# Substitutions in a nanobody against a Lactobacillus DUF2922 protein

The nanobody in this study covered a largely hydrophobic surface of a DUF2922 domain-containing protein from Lactobacillus. Leucines and isoleucines from the target's strands lay beside valines and alanines from a helix, bordered by loops and a few charged side chains. All structures and binding outcomes described here were predicted computationally, not measured.

Target sequence: MAKKVLKLNFKNQKDKIKTITIANPKEGLSKEVVQGAMAKIVAAKAFSKEEVELYTSVDSAKYYTTQSDEIFDAE

Starting nanobody sequence: QVQLQESGGGLVQAGGSLRLSCAASGSLDSFFLLGWYRQAPGKQRELVAAILSGGTKLYANSVKGRFTISRDNAANTVYLQMNSLKPEDTAVYYCNVLNYTRRRSGGDYWGQGTQVTVSS

Structure prediction before any mutation:
């Protein structure tokens, strides 16, 4: 069974990747819509933790699909 | 295709509470981002709270702990509960919906705004 998520990757103020994960993403997503949403979050300049701004620039957006195939299930 | 109408603004004393509502003319089931923005006179419009598809909520540091964004899917309505209001929260508050779409444009809808005024 495959599970799909959408990961929105940002760089924080320390140039480290910070990710927002969207479960059960819908289809019909354009580059422009994703970039627009991420730009809104970056432009806010208002999300910090321990004085490090979490979302200072856009890095990437990716779908991740994970599949597991059961060999057995111990009841 | 989605029309948004904010309501619930008004004049309130510092320390008070207001609940803003944003009624959508169409379904919100396809949202990618639901947001509340505010714009004070002479300042740029700023994002104060958002819900992303999948349920993640984001709050600007200036409102965290005081404001709560939520939605009622059945009523096609987004809410902003604003507690412990301060004079610096005075602004026009705008609702924003960004839908999933394959198009380069469209899917980004704004309301006309509702005024919140917090007196000391």
């Amino acid at each position: 069974m495959a599970k799909k998520v959408l990961k929105l990757n940002f760089k924080n103020q320390k140039d480290k990747i910070k990710t927002i994960t969207i479960a059960n993403p819908k289809e019909g997503l354009s580059k422009e819509v994703v970039q627009g949403a991420m730009a809104k979050i970056v432009a806010a300049k208002a999300f910090s933790k321990e004085e490090v701004e979490l979302y200072t620039s856009v890095d990437s957006a990716k779908y991740y699909t994970t599949q597991s195939d059961e060999i057995f299930d111990a009841e | 295709q989605v029309q948004l109408q904010e309501s619930g603004g008004g004049l309130v004393q510092a320390g008070g509470s207001l609940r803003l509502s944003c009624a959508a003319s169409g379904s919100l089931d396809s949202f990618f981002l639901l947001g509340w923005y505010r714009q004070a006179p002479g300042k740029q419009r700023e994002l104060v709270a958002a819900i992303l598809s999948g349920g993640t909520k984001l709050y600007a540091n200036s409102v965290k702990g005081r404001f709560t964004i939520s939605r009622d899917n059945a009523a096609n309505t987004v809410y902003l509960q604003m507690n412990s209001l301060k004079p610096e929260d005075t602004a026009v508050y705008y609702c924003n919906v960004l839908n999933y779409t394959r198009r380069r444009s469209g899917g980004d809808y704004w309301g006309q705004g509702t005024q919140v005024t917090v007196s000391s």

Residues are numbered sequentially along each chain, without an antibody numbering scheme. In the starting model, the binder's CDR1 placed F32 among the target's nonpolar residues, while CDR2 lay against target I20, I41 and F47. CDR3 followed the target's K26–S30 loop and the adjoining helix, where binder N96 and D108 engaged target K40. Each variant was built on the current lead, initially the starting design, and compared with it.

## L58E

The CDR2 substitution L58E ranked far worse. The leucine had rested against target I20, I41 and F47, and with glutamate in its place the model found no reliable binding pose. Burying a carboxylate among nonpolar side chains means stripping away its water without compensation, a likely reason for the loss. L58 was retained.

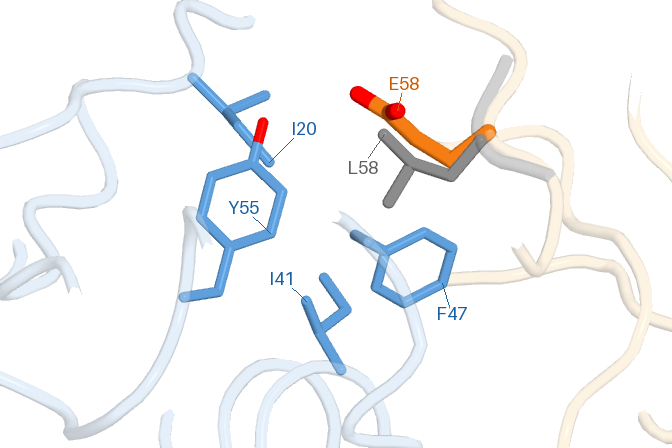
L58E laid onto the earlier pose near target I20, I41, F47 and Y55, with the old side chain gray, the new one orange and target residues blue. Each close-up shows one of several predicted models, with close polar atoms joined by dashes; the text counts only contacts that most of the models share.

## S30I

With S30I in CDR1, predicted binding was essentially unchanged. Serine and isoleucine both only grazed target K26, so the larger side chain apparently found little to cover. Elsewhere, binder R102 gained a salt bridge to target E32, while CDR3 lost some backbone hydrogen bonds. The substitution was not adopted.

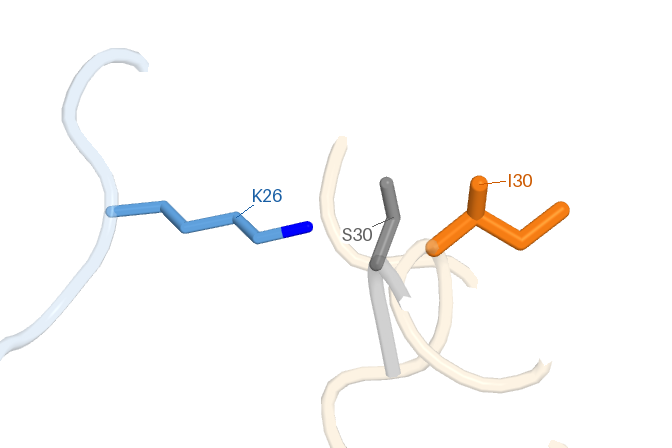
The binder's S30I substitution beside target K26.

## T101D and R104G

A variant combining T101D and R104G in CDR3 ranked about level with the current lead. T101 had hydrogen-bonded through its backbone to target G28 and S30 and touched V33, while R104 had formed a salt bridge with target E32. Neither replacement kept a stable contact. Those interactions therefore seemed dispensable, perhaps because exposed polar groups are served nearly as well by water. The lead stayed the same.

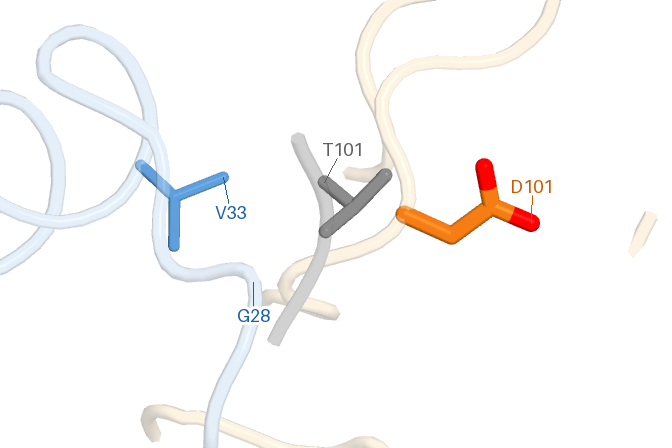
T101D with target G28 and V33.

## F32I and R103W

Together, F32I in CDR1 and R103W in CDR3 were predicted to weaken binding. Binder F32 had reached target L6, L8, I22, L29, V34 and A37, whereas the smaller isoleucine reached only I22 and A37. At binder position 103, a backbone hydrogen bond to target S30 gave way to a glancing contact with V33. An underfilled hydrophobic hollow is a plausible explanation, although the pairing left each substitution's share unknown. Both were discarded.

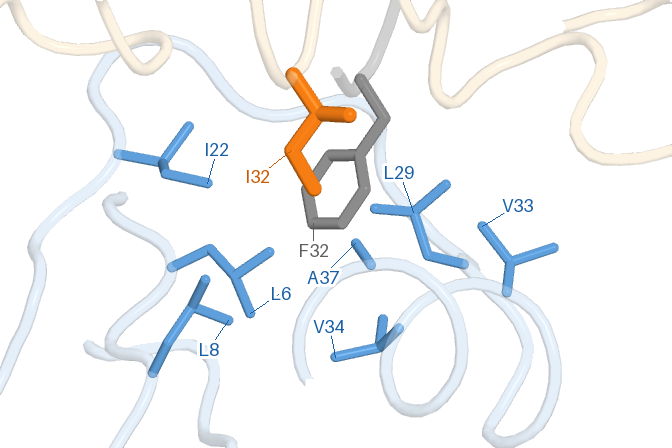
F32I among target L6, L8, I22, L29, V33, V34 and A37.

## G54R and L58Q

The CDR2 pair G54R and L58Q came out far behind in the prediction, with no dependable pose. Binder G54 had lain at the margin of target I22 and A23, where an arginine might not fit. Glutamine put a polar amide where L58 had met target I20, I41 and F47, echoing L58E without the charge. Either change could have been responsible, and neither was kept.

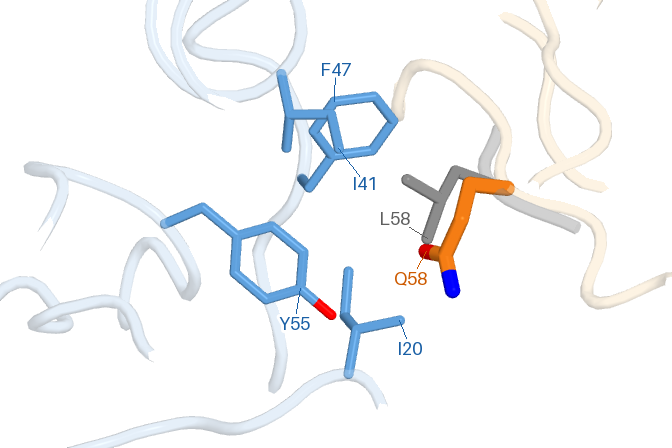
L58Q laid onto the earlier pose near target I20, I41, F47 and Y55.

## Y100E

The CDR3 substitution Y100E made no appreciable difference to predicted binding. Tyrosine had lain against target K26 and L29 and hydrogen-bonded to the K26 backbone. Glutamate kept the packing but lost that bond, and neighboring CDR3 residues also shed backbone bonds. An aromatic ring did not appear essential here, but the variant offered no advantage and was set aside.

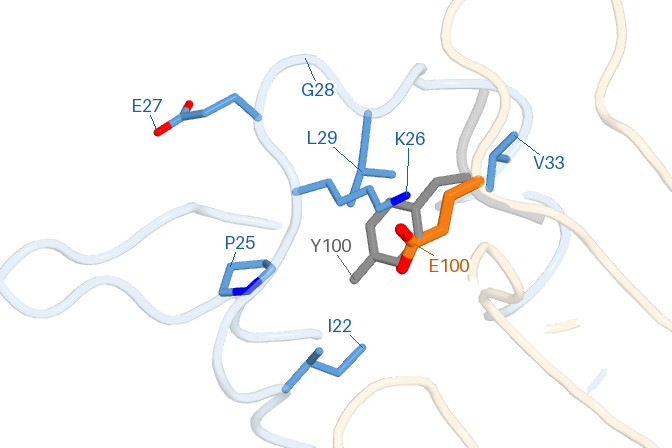
Y100E with target I22, the P25–L29 stretch and V33.

## S53K

Predicted binding was sharply reduced by S53K in CDR2. The serine had made only marginal contact with target I22, yet the lysine variant could not be placed reliably on the target, so the contacts offered little explanation. A long, positive side chain may have been hard to accommodate near target K26. Serine was retained.

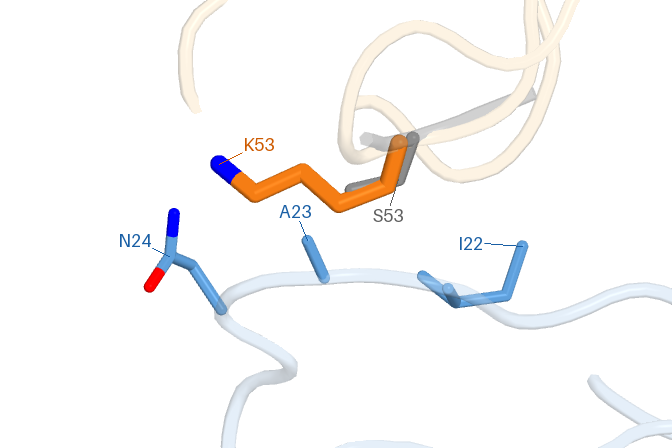
S53K beside target I22, A23 and N24.

## L52F

The variant carrying L52F in CDR2 ranked better. Leucine had contacted target I20, whereas phenylalanine lay against L8 and I22, suggesting that the larger, flat ring filled the space over the strands more fully. Nearby, binder F32 exchanged its contact with target L8 for one with V33, and binder T56 gained a hydrogen bond to the backbone of target T21. Although some hydrogen bonds were lost elsewhere, this variant became the current lead.

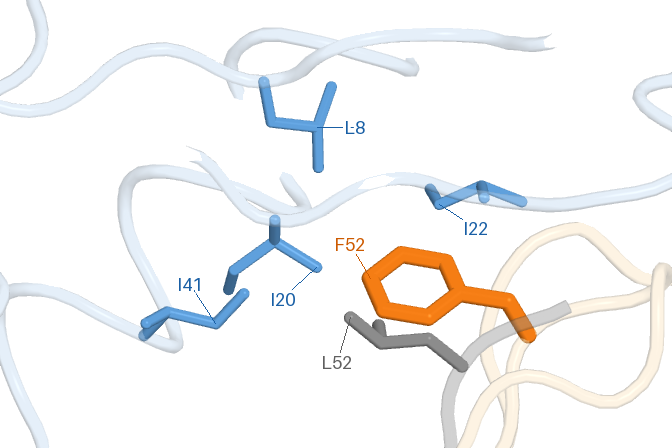
L52F with target L8, I20, I22 and I41.

## L58F

On the new lead, L58F was expected to reduce affinity. Phenylalanine kept the contact with target I20 but lost those that leucine had made with I41 and F47. Hydrophobicity alone was evidently insufficient, and the branched leucine probably matched this site better than a rigid ring. L58 stayed.

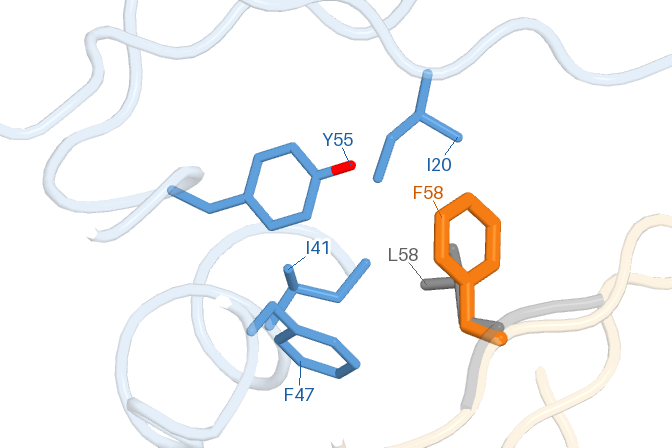
L58F with target I20, I41, F47 and Y55.

## F52K

Introducing F52K greatly weakened predicted binding and left no convincing pose. The substitution removed the ring lying against target L8 and I22 and presumably brought a charge into nonpolar surroundings. F52 was kept.

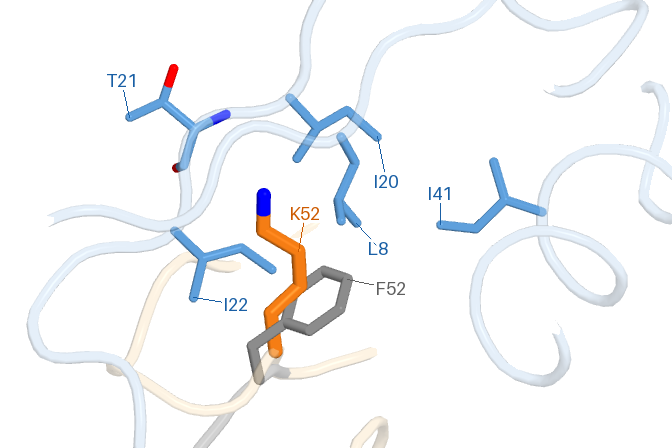
F52K laid onto the earlier pose near target L8, I20, T21, I22 and I41.

## F52Y

The substitution F52Y ranked far worse, and no trustworthy pose emerged. Tyrosine differs from phenylalanine only by a hydroxyl group, which may have lacked room or a hydrogen-bonding partner near target L8 and I22. Together with the leucine and lysine results, this suggested a site that favors a large but wholly nonpolar side chain. The lead was unchanged.

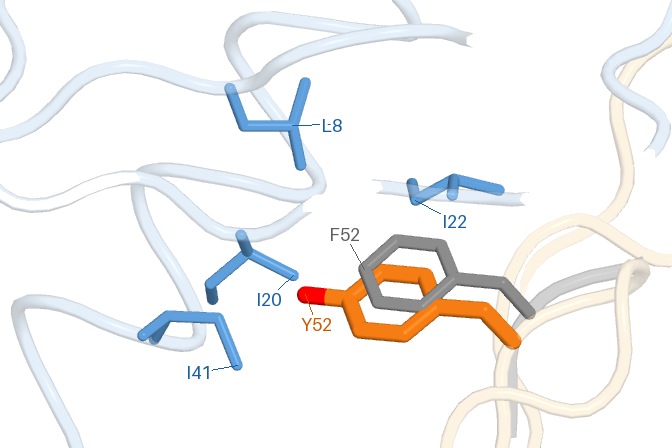
F52Y with target L8, I20, I22 and I41.

## S30I and Y100D

Combining S30I in CDR1 with Y100D in CDR3 improved predicted binding. In the current lead, binder Y100 had rested on target K26 and L29. Aspartate instead hydrogen-bonded to target S30 and touched V33, near the start of the helix, an environment that often suits a short acidic side chain. Binder I30 merely brushed target K26, where serine had made no lasting contact, and binder S53 now also met K26.

The contacts and the earlier neutral result for S30I pointed toward the aspartate, but that test had used a different lead, and Y100D was never tried alone. Both substitutions were carried forward.

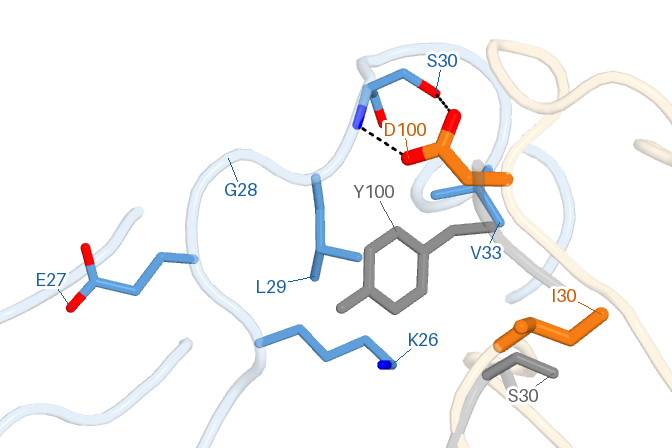
Y100D and S30I with the target's K26–S30 loop and V33.

## G106P

The CDR3 variant G106P came out ahead in the prediction. Glycine had made no persistent contact, whereas the proline ring settled against target E32 and V33, and binder D100 gained packing against target S30. Proline probably helped by covering more of the helix, and it may also have stiffened the loop. This variant became the current lead.

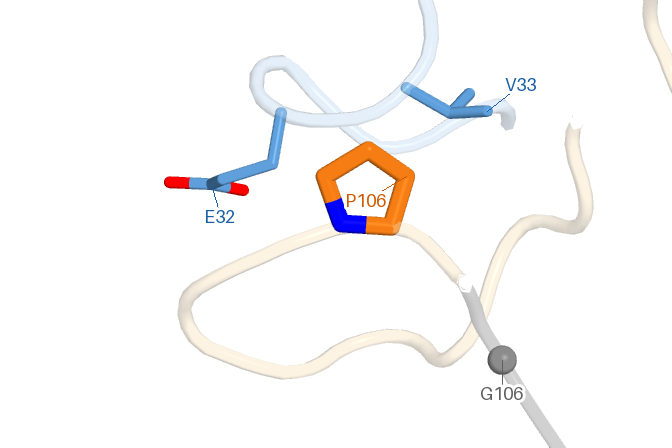
G106P with target E32 and V33, the old binder laid onto the new pose.

## S53I

Predicted binding held steady with S53I. Isoleucine lay against target K26, as serine had. Binder F52 gained a contact with target I41 and binder T56 regained a hydrogen bond to the T21 backbone, without evident benefit. The earlier lysine result may thus have reflected charge or length more than bulk, although the lead had changed in between. S53I was not adopted.

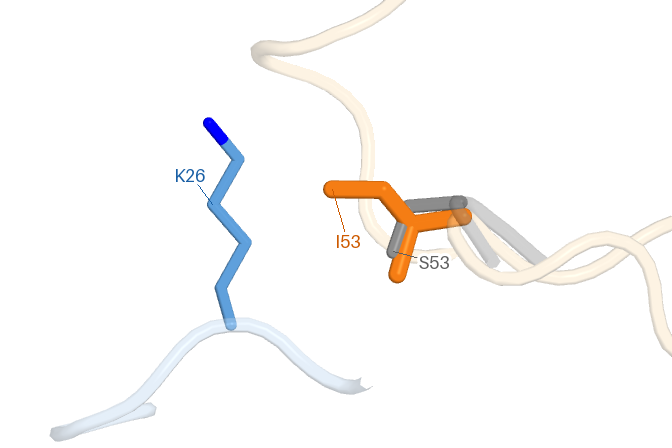
S53I beside target K26.

## Y59F

The CDR2 substitution Y59F ranked about the same as the current lead. Both rings only skimmed target F47, so the hydroxyl appeared to matter little at this peripheral position. Tyrosine was retained.

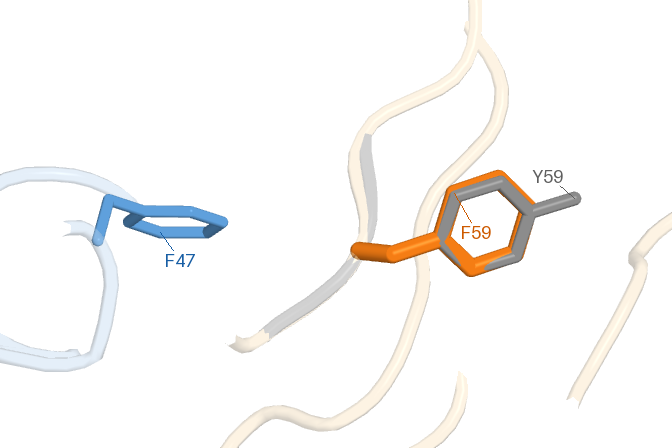
Y59F beside target F47.

## R103G

With R103G in CDR3, predicted affinity was effectively unchanged. Arginine and glycine alike had only slight contact with target E32, and the loss of a hydrogen bond from binder R102 to the backbone of target G28 carried no apparent cost. The current lead was kept.

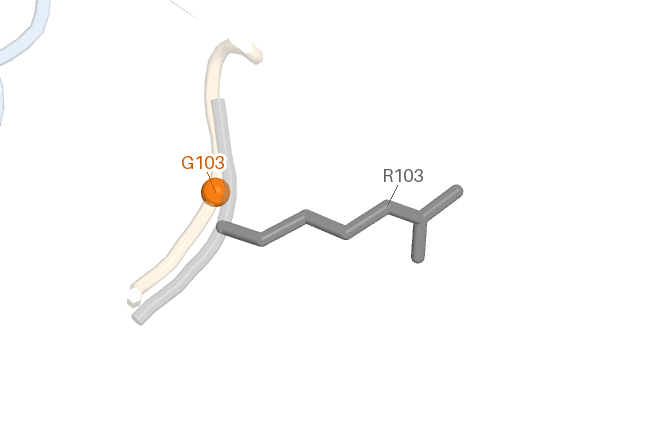
R103G, with no target residue close enough to be drawn.

## The final design

The best design carried S30I, L52F, Y100D and G106P. It ranked far better than the starting nanobody, and its interface was modelled with confidence.

Final nanobody sequence: QVQLQESGGGLVQAGGSLRLSCAASGSLDIFFLLGWYRQAPGKQRELVAAIFSGGTKLYANSVKGRFTISRDNAANTVYLQMNSLKPEDTAVYYCNVLNDTRRRSPGDYWGQGTQVTVSS

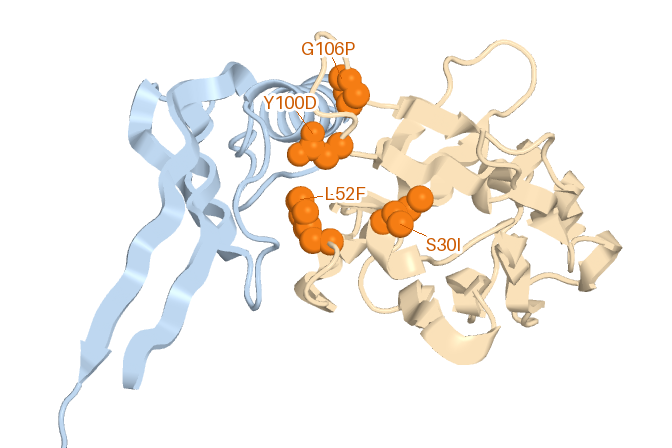
The final complex, with the target pale blue, the binder pale orange and the side chains that differ from the start shown as orange spheres.

## What the predictions favor on this target

The predictions favored closely fitted nonpolar side chains at the center of the interface. Binder position 52 did best with phenylalanine against target L8 and I22, and position 58 with leucine against target I20, I41 and F47. Binder F32, which finally contacted target L6, L29, V33, V34 and A37, also appeared worth preserving, though it was replaced only as part of a pair.

Along the target helix, the predictions favored proline at binder position 106, over E32 and V33, and aspartate at position 100, bonded to target S30 and tested together with binder I30. Binder N96 and D108 engaged target K40, L98 lay on the helix, and framework L47 and N61 met the region around target F47. These positions were never varied, so their importance remained untested.

The changes to avoid were charged or polar groups at binder positions 52 and 58, even a single hydroxyl at 52, along with phenylalanine at 58 and lysine at 53. Binder positions 59, 101, 103 and 104 tolerated the substitutions tried. Overall, predicted binding depended more on the fit of the hydrophobic center than on salt bridges at its rim.